# Mutating a nanobody against an Acinetobacter single-stranded DNA-binding protein

The target is a single-stranded DNA-binding protein from an unclassified Acinetobacter, possibly just one domain of it: MIEALVSGKMLAKPTQKEGKNKKPFVLARVTAQSHNEDSVTVSVIAFNEDAQETLLKLDKGDLVSIAGKASPKLWEDLKGEKHSSLDLVANRVLTVFDATATNSQKAEGANV

The starting nanobody (VHH) is: EVQLVESGGGLVQAGGSLRLSCVASGIFIQANTLAWYRQPPGNERDWVATIFSAYTYYADSVKGRFTVSRDNAKNTLYLQMNSLEPEDTATYYCWDFHEDIWGQGTLVTVSS

Predicted structure:
């Protein structure tokens, strides 16, 4: 089992699919960049209700950090080109708004 | 240019079995999250099953009766439907999460 924390940008609005009166999961895609500016696509599924709710507040381009169980994947396309990607089962989702709100509270408390 | 084409629908007696196929072009199903949905006559489209990485997920109404699988060499997603009931009568759609596209659908009719 691999646990990971991934930070990146939402590639599209998250997708919620319901079966009958349940919300079985939320699907999302995130692009994360290494320090060499290479990008990695991360496929995310969330079963945890808090993670689902946090993801559903996000739109394309929003910053996100996701902690969860990771499965790296290597695959080859029809042209014979090799690709790497990451599959992530989300346990916790954090947004930039939480970090921004915390910083604003500290700055407000410093009042000068 | 991404396309999903479903096939394998038809008329079947209750208790029977049927296998649906979804052939993909322009994408590689190995790298994608895909799902089956169904639309009963006169009703909204409803979720049936999802394949994410090595995991499969099913609506409660089809658990133990339906099995989703994929054949990467044929770029094809399958839905094996066993112990069919009249309530399974619907047009079945293949959906790709990555491109957010649907196939044209294939009709399944289960008679008493």

The site spans several target strands and their neighboring loops. In the starting model, the nanobody's CDR1 lies along target residues K73 to L78, CDR2 covers the area around I45, F47 and D87, and CDR3 meets T15, K17, L27 and R29. Framework residues reach the loop running from K17 to F25.

All structures and changes in binding described here come from computation, and none has been checked by experiment. Numbering is sequential along each chain and follows no antibody scheme. Each step mutates the nanobody and is compared with the working design, the best one up to that point.

## Step 1: F28→H + Y57→K

With F28→H in CDR1 and Y57→K in CDR2, the ranking is essentially unchanged. F28 lies against the target's W75 to L78 stretch, and histidine trades that broad contact for a hydrogen bond to the E76 backbone. Lysine at 57 still reaches target F47 but loses the tyrosine's contact with I45. The new polar bond may offset the lost packing. The starting sequence remains the working design.

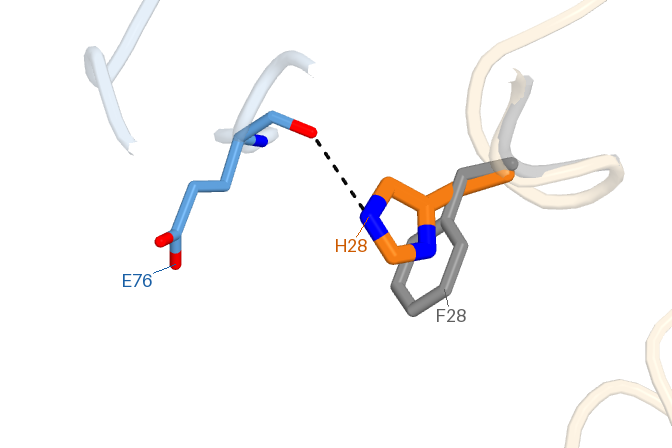
F28→H near target E76, with the old binder laid onto the new pose, the old side chain in gray, the new one in orange and the target in blue. The close-ups each come from a single predicted structure, whose polar contacts are dashed; only those that persist from model to model count as bonds in the text.

## Step 2: N32→D + F97→W

Combining N32→D in CDR1 with F97→W in CDR3 gives a better predicted binder. F97 rests on target T15, L27, A28 and R29. Tryptophan keeps all of these, extends to S43 and forms a hydrogen bond to T15. A larger ring with an NH donor suits a patch that mixes nonpolar surface with hydroxyl groups.

Neither asparagine nor aspartate at 32 makes a lasting contact with the target, so W97 is the likelier cause, though the two are not tested separately. Both enter the working design.

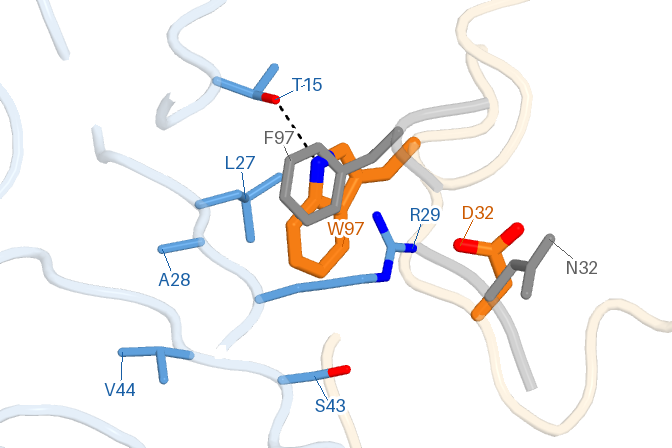
F97→W and N32→D, with target T15, L27, A28, R29, S43 and V44.

## Step 3: F28→N + F52→L

The F28→N + F52→L variant ranks far lower. In CDR2, F52 spreads across target L27, S43 to I45 and D87 to V89, whereas leucine reaches only I45 and D87. Asparagine at 28 lets go of target D77 and L78 and finds no replacement. Removing aromatic surface from two separate patches probably explains the drop, and neither mutation is kept.

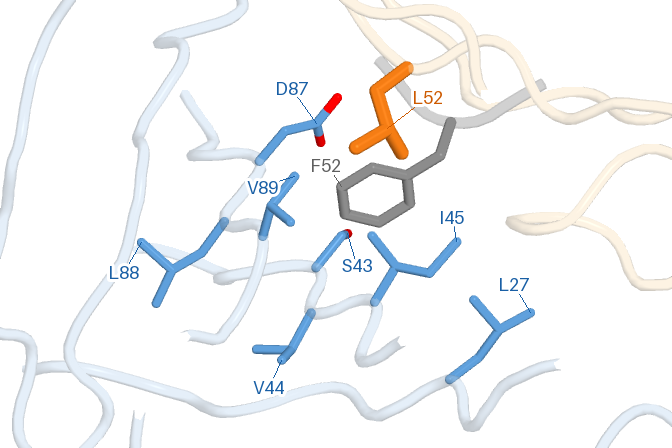
F52→L, with target L27, S43, V44, I45, D87, L88 and V89.

## Step 4: Q30→E + F52→M

Q30→E + F52→M makes a poorer predicted binder. Q30 in CDR1 has a backbone hydrogen bond to target K73, but glutamate only grazes that lysine, and no salt bridge forms despite the opposite charges. Methionine at 52 covers less than phenylalanine does, retaining target S43, I45 and D87. This step alone cannot show which loss matters, and the working design stays as it is.

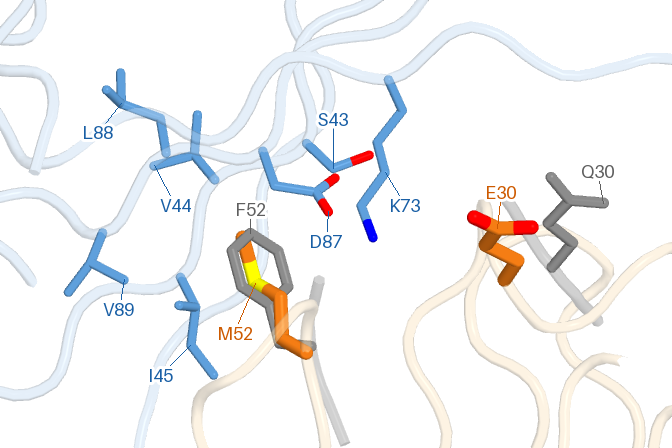
F52→M and Q30→E, with target S43, V44, I45, K73, D87, L88 and V89.

## Step 5: F52→M + Y57→F

Paired with Y57→F, the same F52→M mutation yields a design that ranks higher. Methionine again settles against target S43, I45 and D87. In the working design, Y57 touches only target F47, while phenylalanine reaches I45 as well. Dropping the hydroxyl may let the ring sit more comfortably on these hydrophobic side chains.

Since M52 appears in both this step and the previous one, its partners probably account for the different outcomes. Methionine is acceptable here, but not shown to be a gain by itself. Both mutations carry forward.

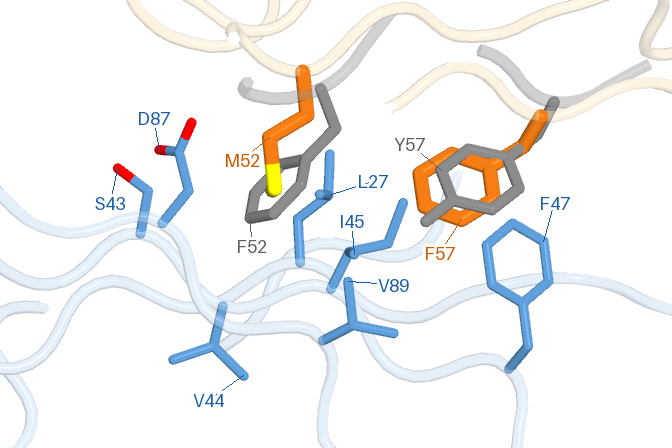
F52→M and Y57→F, with target L27, S43, V44, I45, F47, D87 and V89.

## Step 6: S53→G + Y55→F

Making S53→G + Y55→F in CDR2 produces a better predicted binder. Glycine gives up the serine's hydrogen bond to target D87 and only brushes K73 and D87. Meanwhile, the ring at 55 goes from touching target S71 and V89 to covering K69, A70 and D87 too. The nanobody's Q30 also gains a hydrogen bond to the target's L74 backbone.

Glycine may give the loop the freedom to lay a more hydrophobic ring against the strands. Whatever each mutation contributes, the D87 hydrogen bond is dispensable in this pairing, and both join the working design.

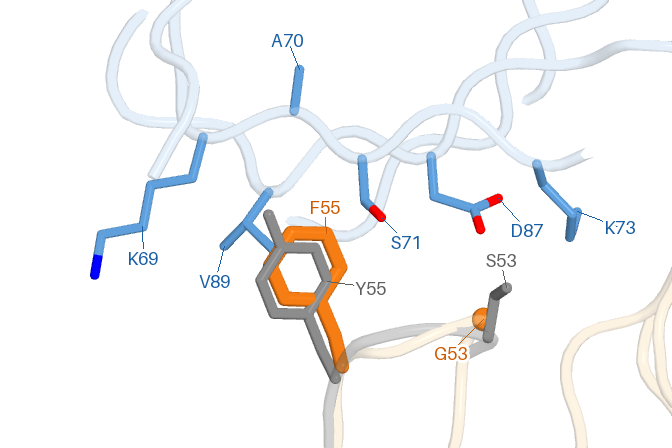
Y55→F and S53→G, with target K69, A70, S71, K73, D87 and V89.

## Step 7: A31→P + H98→N

A31→P + H98→N leaves the ranking about where it was. Proline in CDR1 loses the alanine's contact with target W75, while asparagine in CDR3 preserves the histidine's hydrogen bond to R29. The nanobody's D32 now bonds to target S43 and forms a salt bridge with K73, but it also comes close to the like-charged D87. These effects may cancel, and the pair is not adopted.

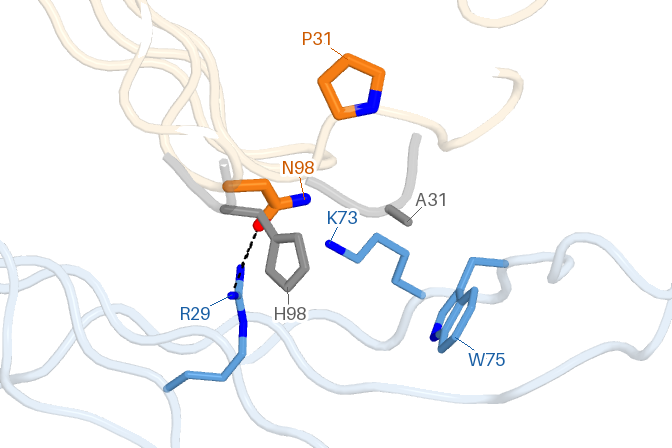
H98→N and A31→P, with target R29, K73 and W75.

## Step 8: A31→P + A54→I

There is no clear change in rank with A31→P + A54→I either. This time proline keeps the contact with target W75, touches K73 and makes a backbone hydrogen bond to it. Isoleucine in CDR2 rests against target S71, which alanine only skims. The added contacts bring no predicted benefit, perhaps because a small polar serine offers isoleucine little to bury. Neither mutation is retained.

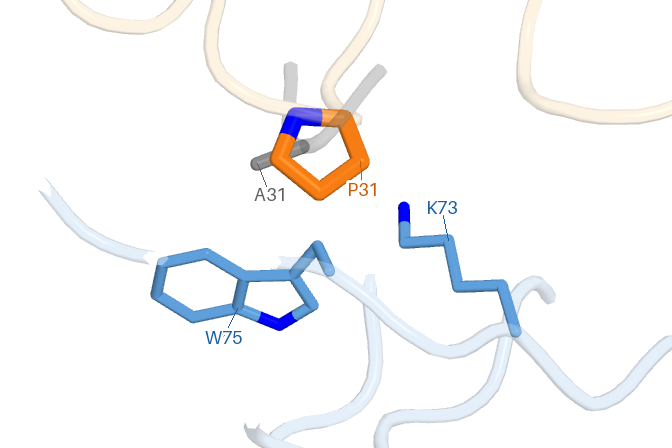
A31→P, with target K73 and W75.

## Step 9: F28→A + F57→Y

The design carrying F28→A + F57→Y ranks lower. Alanine is too short to replace the ring along target W75 to L78, and keeps only faint contact with E76, D77 and L78. Tyrosine at 57 holds target I45 and F47 but loses V89, which F57 reaches in the working design. Either loss could contribute, and both phenylalanines stay.

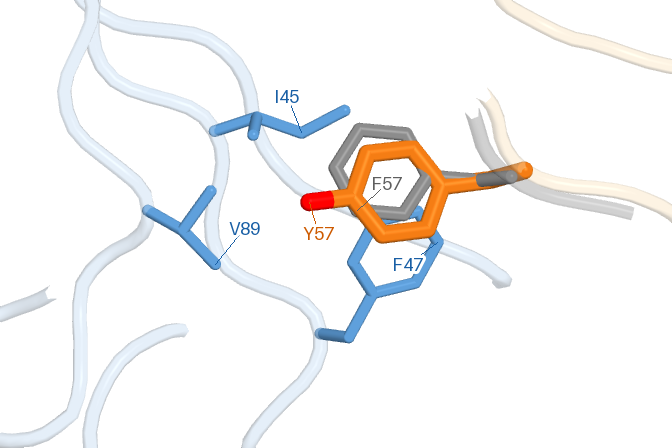
F57→Y, with target I45, F47 and V89.

## Step 10: Q30→P + T33→V

Q30→P + T33→V, both in CDR1, comes out level with the working design. Proline gives up the hydrogen bond to the target's L74 backbone and the contact with W75. Valine, similar in shape to threonine, sits against target L27 as before. Q30's contacts therefore look expendable, unless the more hydrophobic valine is compensating. The pair is set aside.

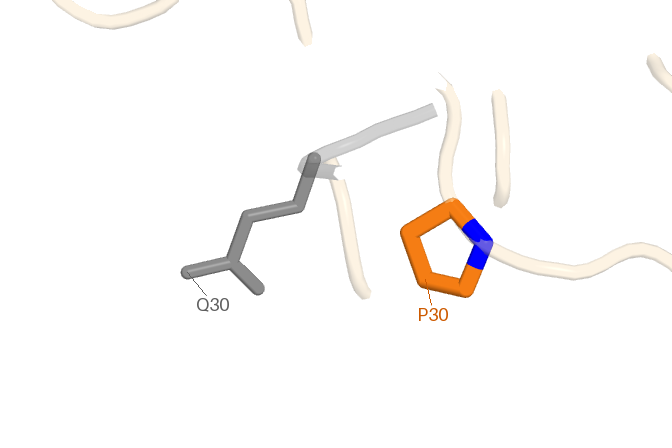
Q30→P, with the old binder laid onto the new pose and no target residue near enough to draw.

## Step 11: F57→Y + H98→S

F57→Y + H98→S is a poorer predicted binder. The direct contacts do little to explain why: tyrosine still touches target I45, F47 and V89, and serine still bonds to R29. Elsewhere, the nanobody's Q30 loses its bond to L74 and F55 leaves A70.

Taken with steps 5 and 9, this suggests a preference for phenylalanine over tyrosine at 57, although a second mutation accompanies every comparison. The working design is unchanged.

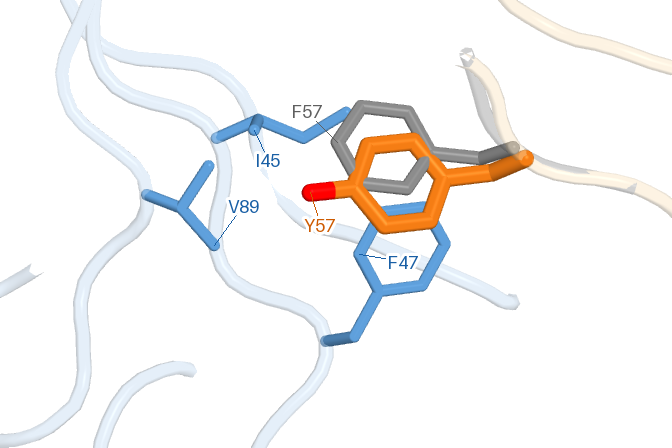
F57→Y, with target I45, F47 and V89.

## Step 12: T33→I + W97→V

With T33→I + W97→V, the design ranks much lower. Isoleucine at 33 keeps target L27 and adds S43. Valine at 97, however, holds only L27, losing the hydrogen bond to T15 and the contacts with T15, A28 and R29. A short branched side chain cannot span what the tryptophan covers, which is the likeliest explanation and agrees with step 2. Both mutations are dropped.

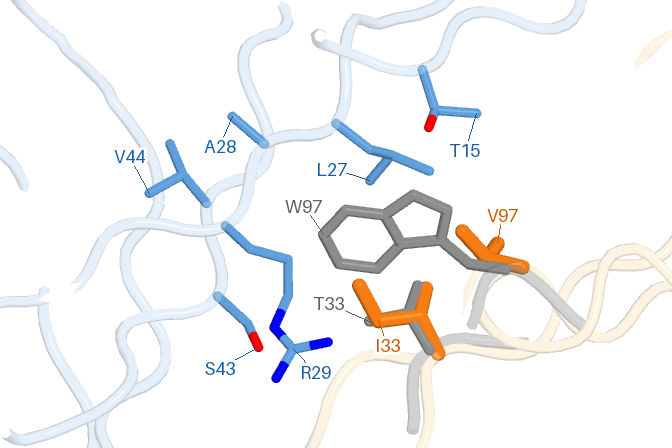
W97→V and T33→I, with target T15, L27, A28, R29, S43 and V44.

## Step 13: T50→S + W95→L

A far poorer predicted binder results from T50→S + W95→L. T50 in CDR2 has only marginal contact with target F25 and I45, so serine has little to lose. W95 in CDR3 lies against target T15, K17 and L27, and leucine holds none of them.

The framework loosens too: the nanobody's Y37 loses its hydrogen bond to the target's K17 backbone, and R45 loses a backbone-to-backbone bond with K20. W95 may help position this target loop against the framework. The pair is discarded.

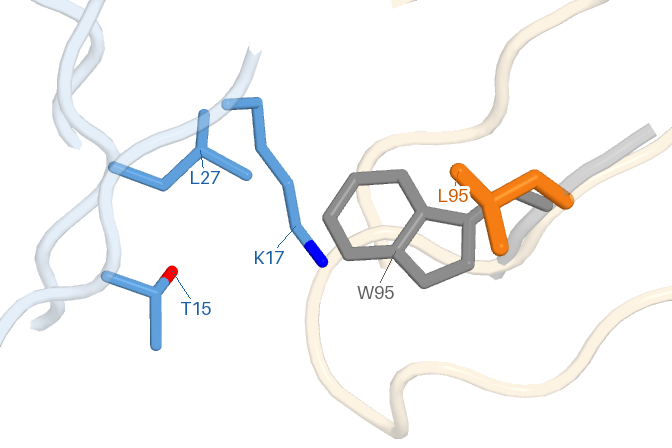
W95→L, with target T15, K17 and L27.

## Step 14: A31→T + W95→L

A31→T + W95→L also ranks far below the working design. Threonine touches target W75 just as alanine does, while L95 again fails to engage the target and the same framework hydrogen bonds disappear. Seeing this with a different partner strengthens the case that losing W95 is responsible. Neither mutation carries forward.

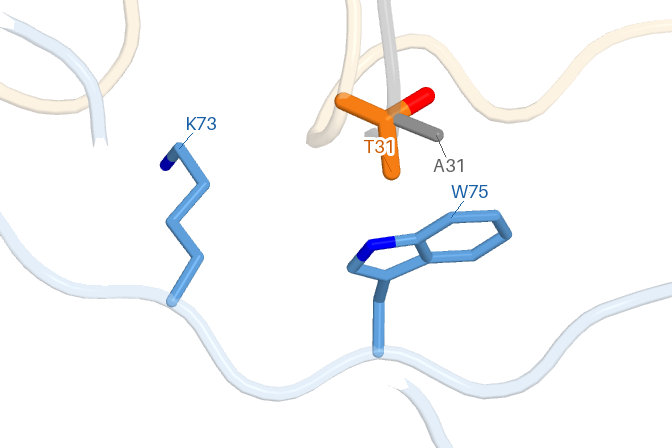
A31→T, with target K73 and W75.

## Step 15: F28→Y + D100→L

F28→Y + D100→L gives a much poorer predicted binder. Tyrosine preserves the phenylalanine's contacts with target W75 to L78. D100 in CDR3 forms a salt bridge with target K17, which uncharged leucine cannot do, and it makes no other lasting contact. The framework bonds to the K17 and K20 backbones vanish again. The lost charge pair is the more plausible cause, though a cost from the tyrosine cannot be excluded. F28 and D100 stay.

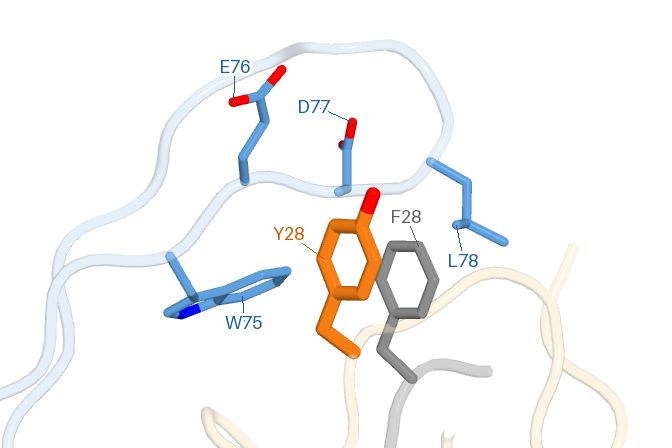
F28→Y, with target W75, E76, D77 and L78.

## Step 16: T50→W + W95→L

The T50→W + W95→L variant ranks far lower. Unlike threonine, tryptophan at 50 makes substantial contact with target K17, F25 and L27, partly covering the surface W95 vacates. Yet L95 remains disengaged, T15 is beyond the new ring's reach, and the framework bonds to K17 and K20 are lost. A tryptophan supplied from CDR2 apparently cannot stand in for the one in CDR3, and the pair is not kept.

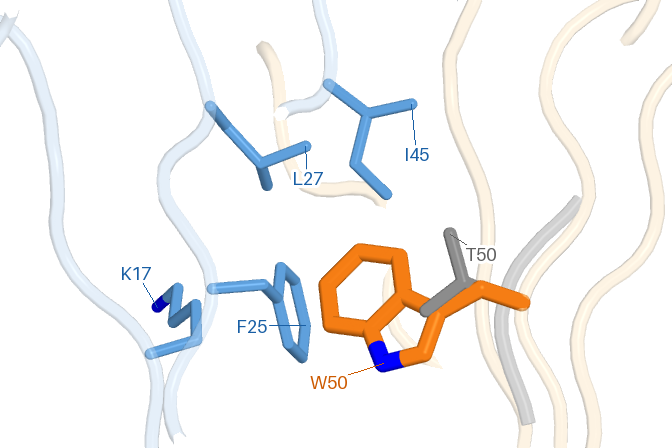
T50→W, with target K17, F25, L27 and I45.

## The final design

The best design is the one from step 6, a far better predicted binder than the start, with a confidently modelled interface. It carries N32→D + F52→M + S53→G + Y55→F + Y57→F + F97→W.

Its sequence is: EVQLVESGGGLVQAGGSLRLSCVASGIFIQADTLAWYRQPPGNERDWVATIMGAFTFYADSVKGRFTVSRDNAKNTLYLQMNSLEPEDTATYYCWDWHEDIWGQGTLVTVSS

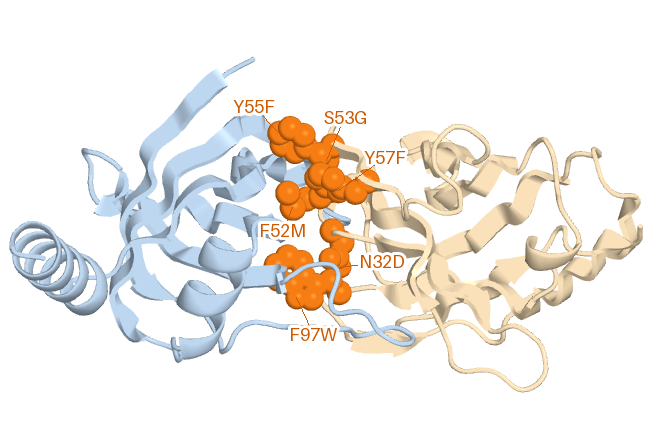
The whole final complex, with the target in pale blue, the nanobody in pale orange and the side chains that differ from the start as orange spheres.

## What this target wants from a binder

The predictions favor large aromatic side chains in CDR3: W95 against target T15, K17 and L27, and W97 across T15 and L27 to R29, with a hydrogen bond to T15. They also favor an acidic residue at 100 to pair with target K17, along with framework hydrogen bonds from Y37 and R45 to the backbone of that loop.

In CDR2, the favored combination is M52, G53, F55 and F57, which lays mostly nonpolar surface over the target strands around I45, S71 and V89 and over nearby F47. In CDR1, a ring at 28 appears to suit the target's W75 to L78 stretch, with histidine tolerated in the one pairing tried. Positions 30, 31, 33, 54 and 98 accept some substitutions without a predicted gain.

The main things to avoid are shrinking either CDR3 tryptophan and removing the charge at 100. With less certainty, the predictions also disfavor alanine or asparagine at 28, glutamate at 30, leucine at 52 and tyrosine at 57. Because every step changes two residues, these preferences are inferences, best supported where a pattern repeats with different partners, as it does for W95.